# Substitutions in a minibinder against a thioesterase domain-containing protein

The target was a thioesterase domain-containing protein from the Terrabacteria group.

Target sequence: MEETKLTGAAEDVARKREAQGLNHTLGVKFTKIEPGLVEAVMPITPAILQPFGFVHGGATIALLESVASAGGEFACDLETEQPFGVHVDIRHKKSGKVGSVRGVARLTERVPSTKAGYKLMWDVAAYDDDGDIMSDGVIVVKVVPKDYLAQKEAERGR

Starting binder: GDDDEVRERFFHVRHNGKNYLVSVVTRTSPDGTVRLKFDVATADGEVSPDDFQAVSAEALRQLLA

Predicted structure:
Amino acid sequence: MEETKLTGAAEDVARKREAQGLNHTLGVKFTKIEPGLVEAVMPITPAILQPFGFVHGGATIALLESVASAGGEFACDLETEQPFGVHVDIRHKKSGKVGSVRGVARLTERVPSTKAGYKLMWDVAAYDDDGDIMSDGVIVVKVVPKDYLAQKEAERGR
Amino acid sequence: GDDDEVRERFFHVRHNGKNYLVSVVTRTSPDGTVRLKFDVATADGEVSPDDFQAVSAEALRQLLA
């Protein structure tokens, strides 16, 4: 399998998200960041196993949130916009014990918001090393203008 | 016009070994007239006219299925 090298803006998104926080703790590595398509892998380590020795469903959800959030960041202009994860609907179908988990996010729809901004609908799926689906569902990333966020902060401070 | 319903959906098309994201904006006027607008993106930023037409046709097929 040929590893795809990330360059430019995709590399910037990947390196930033891999370097810190929960993605760093879980060992998440982004392998593809393209328009509307993000892939990453997470190793199965003892730290993410649930008490019966299978990958914890929460860790899989964290991986799927990571690929959807990176997709949202890559899709918007961070100079003027701010993405947020706002909805997670994931079904667990098969678990794993060893190897790695591959997370994939595919952009399916952009929905205008009634107040400000828009929502990006991401179909997500987690696969085991055999290519079988472990989990799938939808994650929604809301994108709002930074001016709107500044206005809301000012209103709260009154 | 301003009363049109607008919906933007995305379709993923693999063509000639590359992944394309096809944006299809559906604009429906109050009288039921439907207009479609296609845009195409790929990782390396270049989309030839032939590739644009091919992946847009596939996205339309998926939209109508």

Every statement about binding rests on a prediction, with structures and outcomes alike computed rather than measured.

1. E8H with Q62R was predicted to weaken binding, so the starting design remained the running best. On the binder's first strand, His8 kept the backbone hydrogen bond and packing that Glu8 had made with target Arg110, but gave up the salt bridge. Binder Asn19 also lost its hydrogen bond to target Glu34. Helix position 62 had no lasting target contact before or after, and the effects of the two substitutions could not be separated.

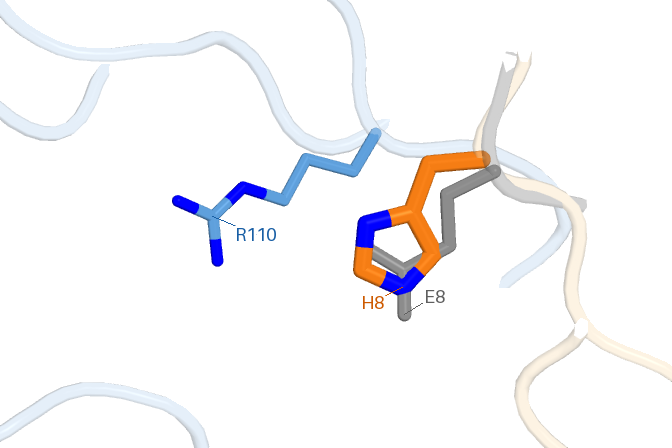
E8H beside target Arg110, with the old side chain in gray, the new one in orange and the target in blue. Each close-up shows one of several predicted models, with close polar atoms joined by dashes; the description keeps to bonds found in a majority of the models.

2. With F10Y and T42S, the modelled interface deteriorated. Like Phe10, binder Tyr10 lay against the target strand from Leu107 to Arg110 and made a backbone hydrogen bond to Thr108, while binder loop position 42 still only grazed target Pro35. The salt bridge from binder Glu8 to target Arg110 disappeared. That loss, or the cost of partly burying a hydroxyl, may have contributed.

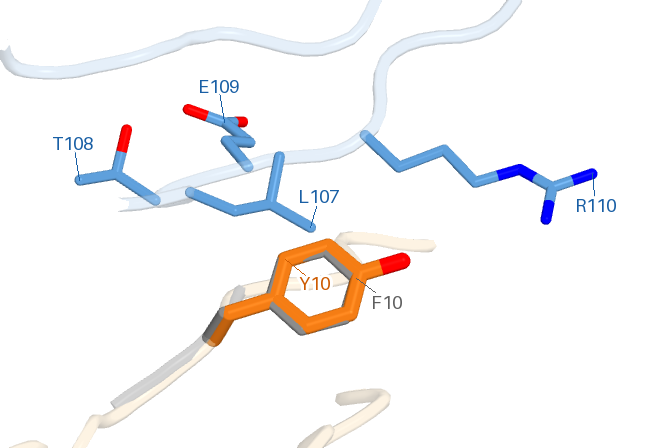
F10Y beside target Leu107, Thr108, Glu109 and Arg110.

3. E8H with V40A was predicted to stabilize the complex, and both were carried forward. Binder His8 again kept the backbone bond and packing with target Arg110 without the salt bridge, and third-strand position 40 had no persistent target contact. Since variant 1 shared E8H, the opposite outcomes pointed to the accompanying substitutions, perhaps acting through the binder's fold. The contacts did not explain the gain.

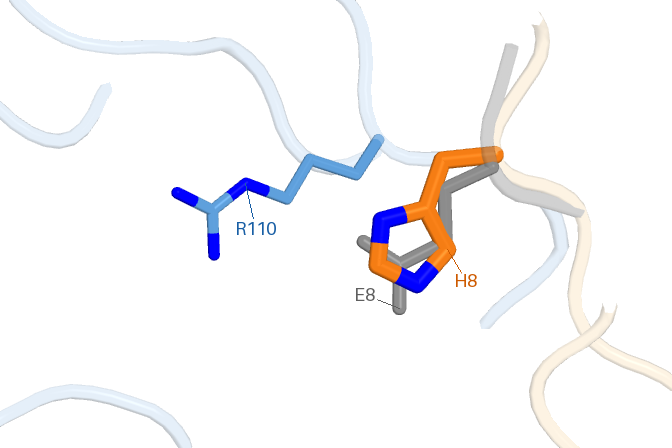
E8H next to target Arg110.

4. R9T and F10H were predicted to destabilize the complex severely, leaving no reliable placement for the binder. In the running best, binder Arg9 rested against target Glu109 and Phe10 covered target Leu107 to Arg110. A smaller, more polar histidine may have covered that strand poorly, although shortening residue 9 could also have mattered.

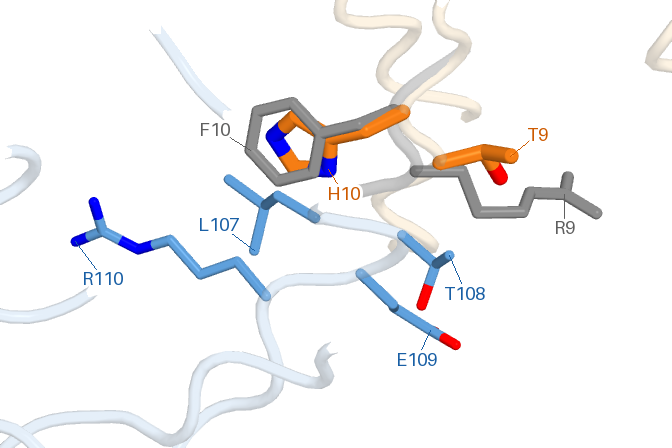
F10H and R9T overlaid on the earlier design's pose, with target Leu107 to Arg110.

5. The pair F10D and L21E was predicted to weaken binding greatly, and the binding geometry became uncertain. Binder Leu21, on the second strand, had sat against the target loop at Pro35 and Gly36, while Phe10 lay along the target strand. Both substitutions put carboxylates where nonpolar side chains had packed, and removing water from those charges was probably costly.

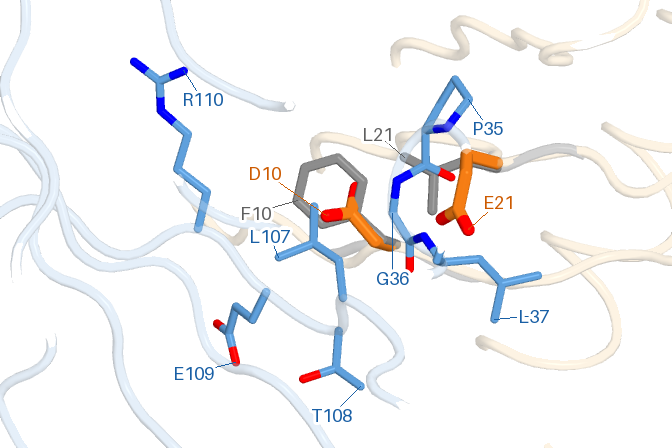
F10D and L21E overlaid on the earlier design's pose, with target Pro35 to Leu37 and Leu107 to Arg110.

6. With F10I and H12M, the modelled interface deteriorated sharply, and no dependable arrangement emerged. Binder His12, on the first strand, had contacted target Gly36 and Arg106 and hydrogen-bonded to the backbone of Leu107. Methionine could not readily replace that bond, and isoleucine lacked the flat ring of Phe10. Hydrophobic character alone was apparently insufficient for this pair of positions.

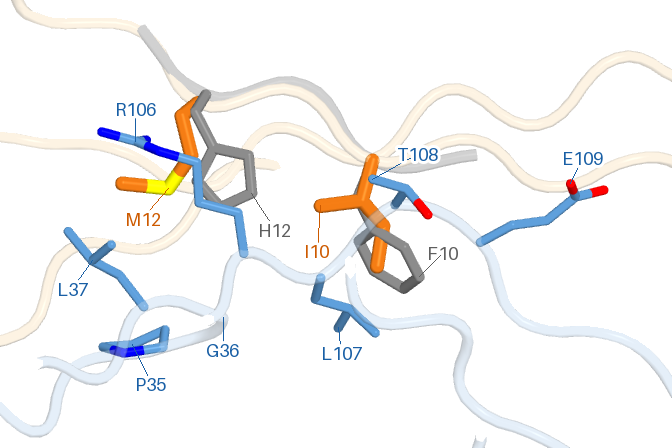
F10I and H12M overlaid on the earlier design's pose, with target Pro35 to Leu37 and Arg106 to Glu109.

7. R14K together with A41T was predicted to destabilize the complex. Binder Arg14, on the first strand, had formed a salt bridge with target Glu2 while lying near the like-charged Lys32, whereas Lys14 held no consistent contact. On the binder's third strand, Thr41 met target Pro35 as alanine had. The shorter reach of lysine was a plausible cause, though an effect of threonine was not excluded.

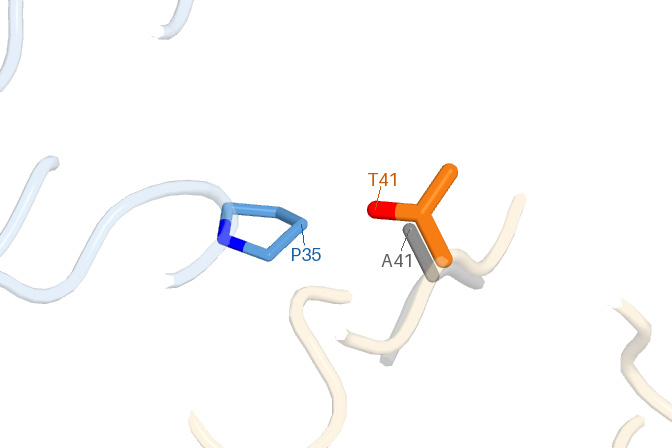
A41T beside target Pro35.

8. A41Y and Q53K were predicted to strengthen binding, and this variant became the running best. Binder Tyr41 retained the contact with target Pro35, and helix position 53 made no sustained contact as either residue. Aromatic rings often stack well against proline, so broader packing there was a reasonable explanation, but the tyrosine was not tested apart from Lys53.

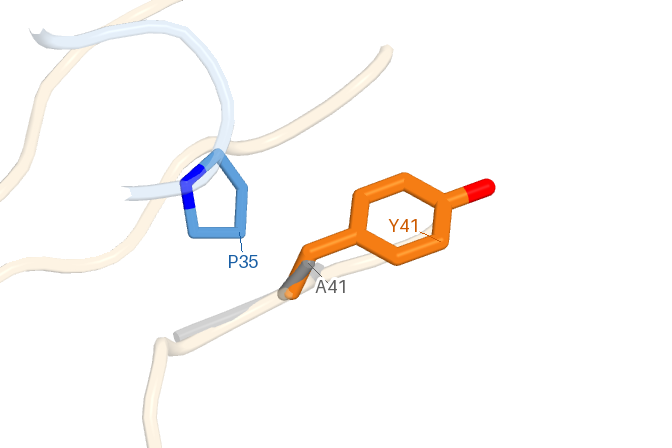
A41Y beside target Pro35.

9. With F11Y and N19R, the modelled interface improved, and both substitutions joined the running best. On the binder's second strand, Asn19 had hydrogen-bonded to target Glu34. Arg19 formed a salt bridge with it, hydrogen-bonded to the backbone of target Pro35 and lay against Leu37. A long side chain with a positive tip seemed well matched to this partly acidic, partly nonpolar patch. Binder residue 11 had no regular target contact, although an indirect contribution remained possible.

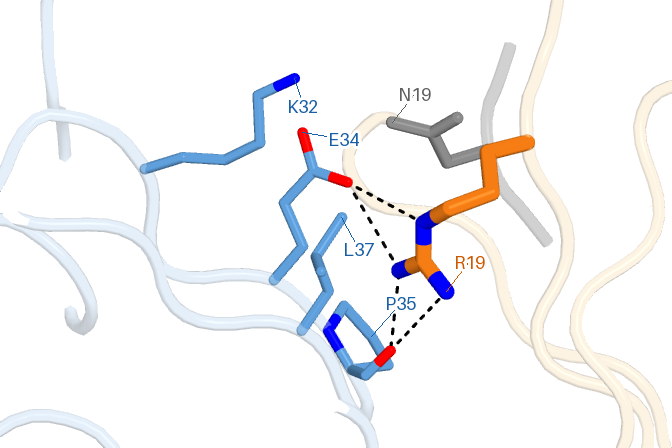
N19R among target Lys32, Glu34, Pro35 and Leu37.

10. H8R plus H12M was predicted to weaken binding drastically, and the binder could not be positioned with confidence. Arginine at binder position 8 would have brought a positive charge close to target Arg110, while Met12 removed the ring that had hydrogen-bonded to target Leu107. Either could have been responsible, though H12M had also been part of the large setback in variant 6.

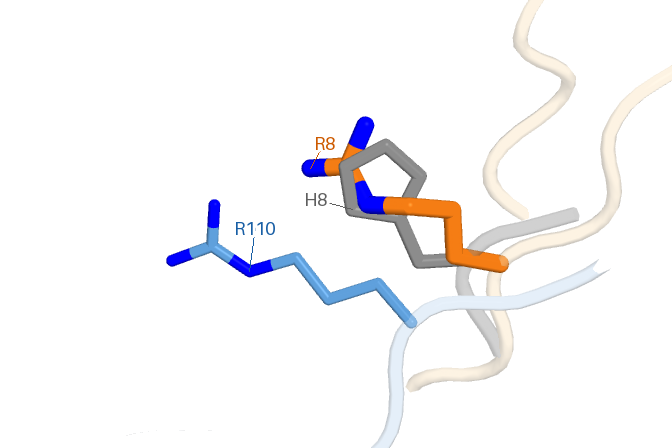
H8R overlaid on the earlier design's pose, with target Arg110.

11. F10Y and R19L were predicted to destabilize the complex strongly. Binder Tyr10 preserved the contacts of phenylalanine, but Leu19 only brushed target Glu34 and Leu37, without the salt bridge or the hydrogen bond to Pro35. F10Y had accompanied a smaller decline in variant 2, which suggested that losing Arg19 added to the cost, although the backgrounds differed.

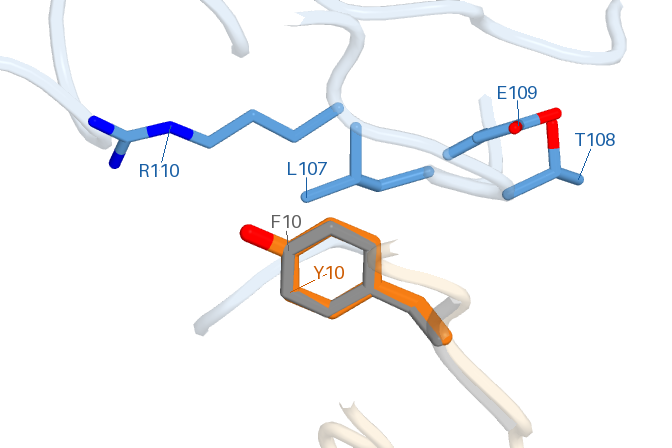
F10Y along target Leu107 to Arg110.

12. After H12E and A43Y, the modelled interface deteriorated. Binder Glu12 gained a salt bridge with target Arg106, but lost the histidine's packing against Gly36 and Arg106 and its hydrogen bond to Leu107. Binder Arg19 also came near the like-charged target Arg106, while loop residue Tyr43 contacted target Glu34 as alanine had. The new charge pair may have been a poor exchange for the fit of histidine.

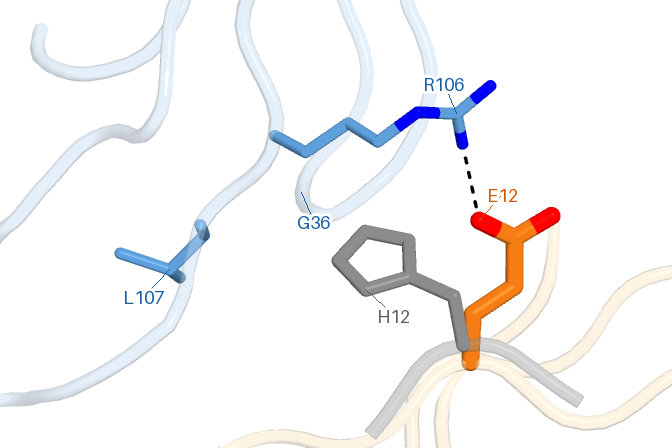
H12E with target Gly36, Arg106 and Leu107.

13. F10W combined with L21M was predicted to weaken binding greatly, with no trustworthy model of the bound state. Both binder positions stayed hydrophobic, so shape was the likelier issue. Tryptophan may have been too bulky against target Leu107 to Arg110, or flexible methionine may have fitted target Pro35 and Gly36 less well than leucine.

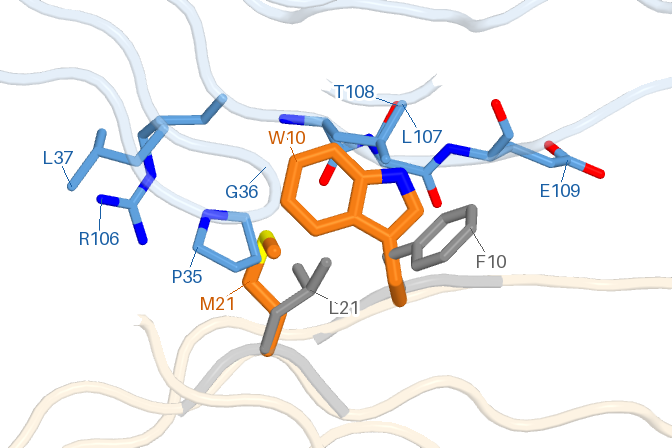
F10W and L21M overlaid on the earlier design's pose, with target Pro35 to Leu37 and Arg106 to Glu109.

14. F10R and H12R were predicted to destabilize the complex severely, and the binder's placement was left unresolved. The substitutions replaced the rings that had lain along the target strand with long, positive side chains. Lost packing and repulsion from target Arg106 and Arg110 were both plausible causes.

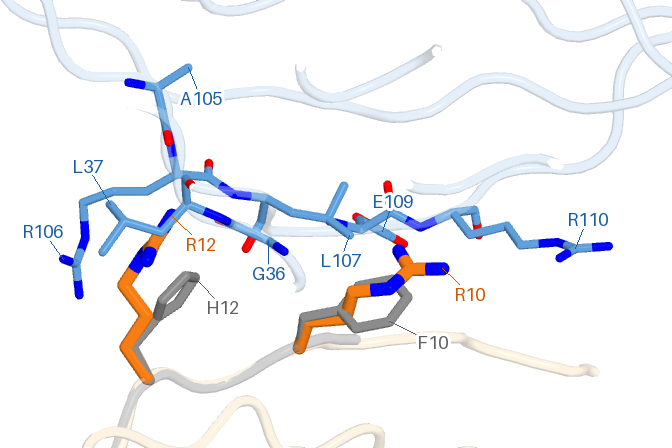
F10R and H12R overlaid on the earlier design's pose, with target residues including Gly36, Arg106, Leu107 and Arg110.

15. With H8T and R19D, the modelled interface deteriorated markedly. Binder Thr8 kept the backbone bond and packing with target Arg110. Binder Asp19 still touched target Leu37 and found a salt bridge with Lys32, but it lost the hydrogen bond to Pro35 and placed a negative charge near Glu34. As in variant 12, a new salt bridge apparently failed to make up for what was given up.

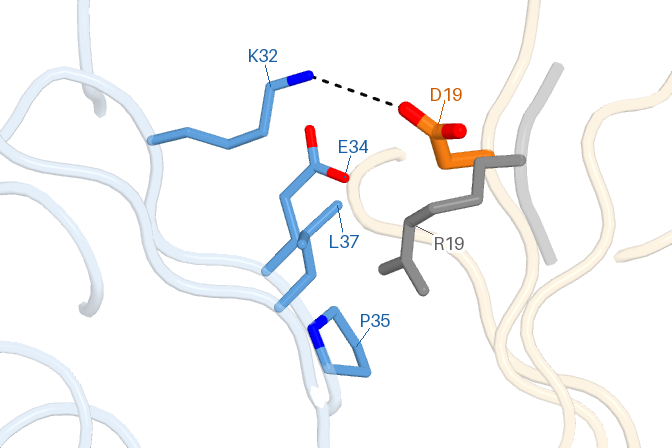
R19D among target Lys32, Glu34, Pro35 and Leu37.

16. H8E with A59V was predicted to weaken binding. Restoring the binder's original Glu8 maintained the backbone bond and packing with target Arg110, but the starting salt bridge did not return. Helix position 59 had no lasting target contact, and binder Arg9 gained packing against target Glu109. These contacts offered no clear reason for the decline.

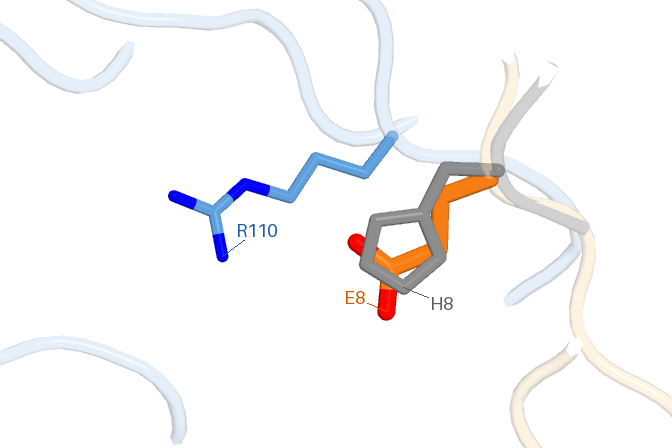
H8E next to target Arg110.

17. H8Y and F10T were predicted to destabilize the complex greatly, and no convincing bound arrangement remained. Threonine suits a strand, but at binder position 10 it offered much less surface than phenylalanine to target Leu107 through Arg110. That reading agreed with the other small replacements there, though the larger Tyr8 beside target Arg110 might also have interfered.

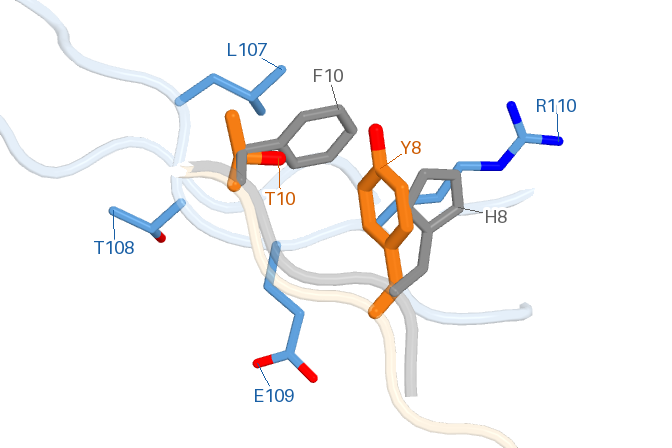
H8Y and F10T overlaid on the earlier design's pose, with target Leu107 to Arg110.

18. With H8A and T42W, the modelled interface deteriorated steeply. Binder Ala8 kept the backbone bond to target Arg110 but no longer packed against it. Binder Trp42 gained contact with target Glu34 and Pro35, as did binder Arg7 with target Val111. However, binder His12 left target Gly36, and binder Arg19 lost its hold on target Pro35 and Leu37 while approaching the like-charged Lys32. The bulky tryptophan may have displaced neighboring interactions, compounding the lost packing at position 8.

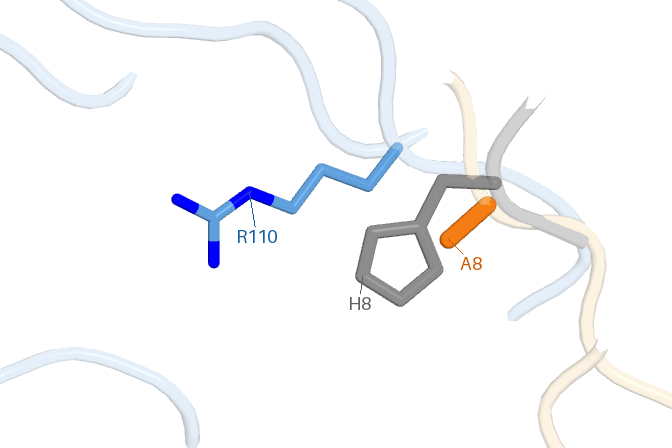
H8A next to target Arg110.

The best design overall was variant 9, which carried E8H, F11Y, N19R, V40A, A41Y and Q53K. Together these were predicted to strengthen binding greatly over the start, and the interface was modelled with confidence.

Final binder: GDDDEVRHRFYHVRHNGKRYLVSVVTRTSPDGTVRLKFDAYTADGEVSPDDFKAVSAEALRQLLA

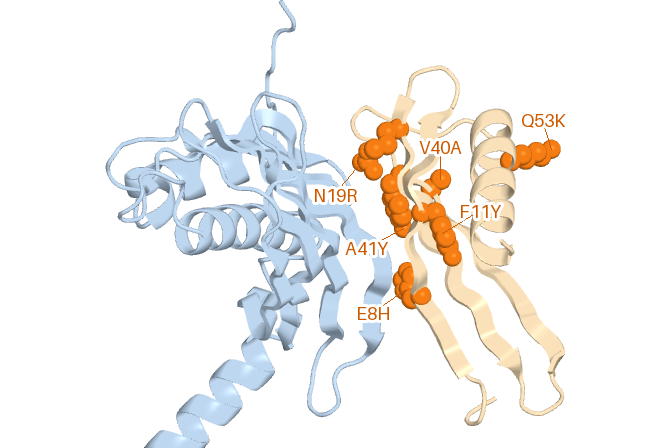
The whole final complex, with the target in pale blue, the binder in pale orange and side chains that differ from the start as orange spheres.

The predictions favored a binder whose first strand paired with the target backbone at Thr108 and Arg110, while its other strands covered target Glu34 to Leu37. Because substitutions always came in pairs, each positional preference was an inference. The most consistent were phenylalanine at binder position 10, lying along the target strand, and histidine at 12, combining packing with a hydrogen bond to target Leu107. Every variant that replaced either was predicted to weaken binding. Histidine at binder position 8 packed against target Arg110 without needing a salt bridge, though the evidence for it was mixed. Binder Arg7 paired with target Glu109 and was never varied.

Around the target loop, the predictions favored arginine at binder position 19, reaching target Glu34, Pro35 and Leu37, and leucine at 21, against target Pro35 and Gly36. They also favored the design with an aromatic Tyr41 against target Pro35, with the binder's loop residues Thr42 and Ala43 kept small. They disfavored variants that changed the size or polarity of binder residue 10, put leucine or aspartate at 19, replaced Leu21 with glutamate or methionine, added large rings at 42 or 43, or gained a salt bridge at the expense of existing packing or hydrogen bonds to the target backbone.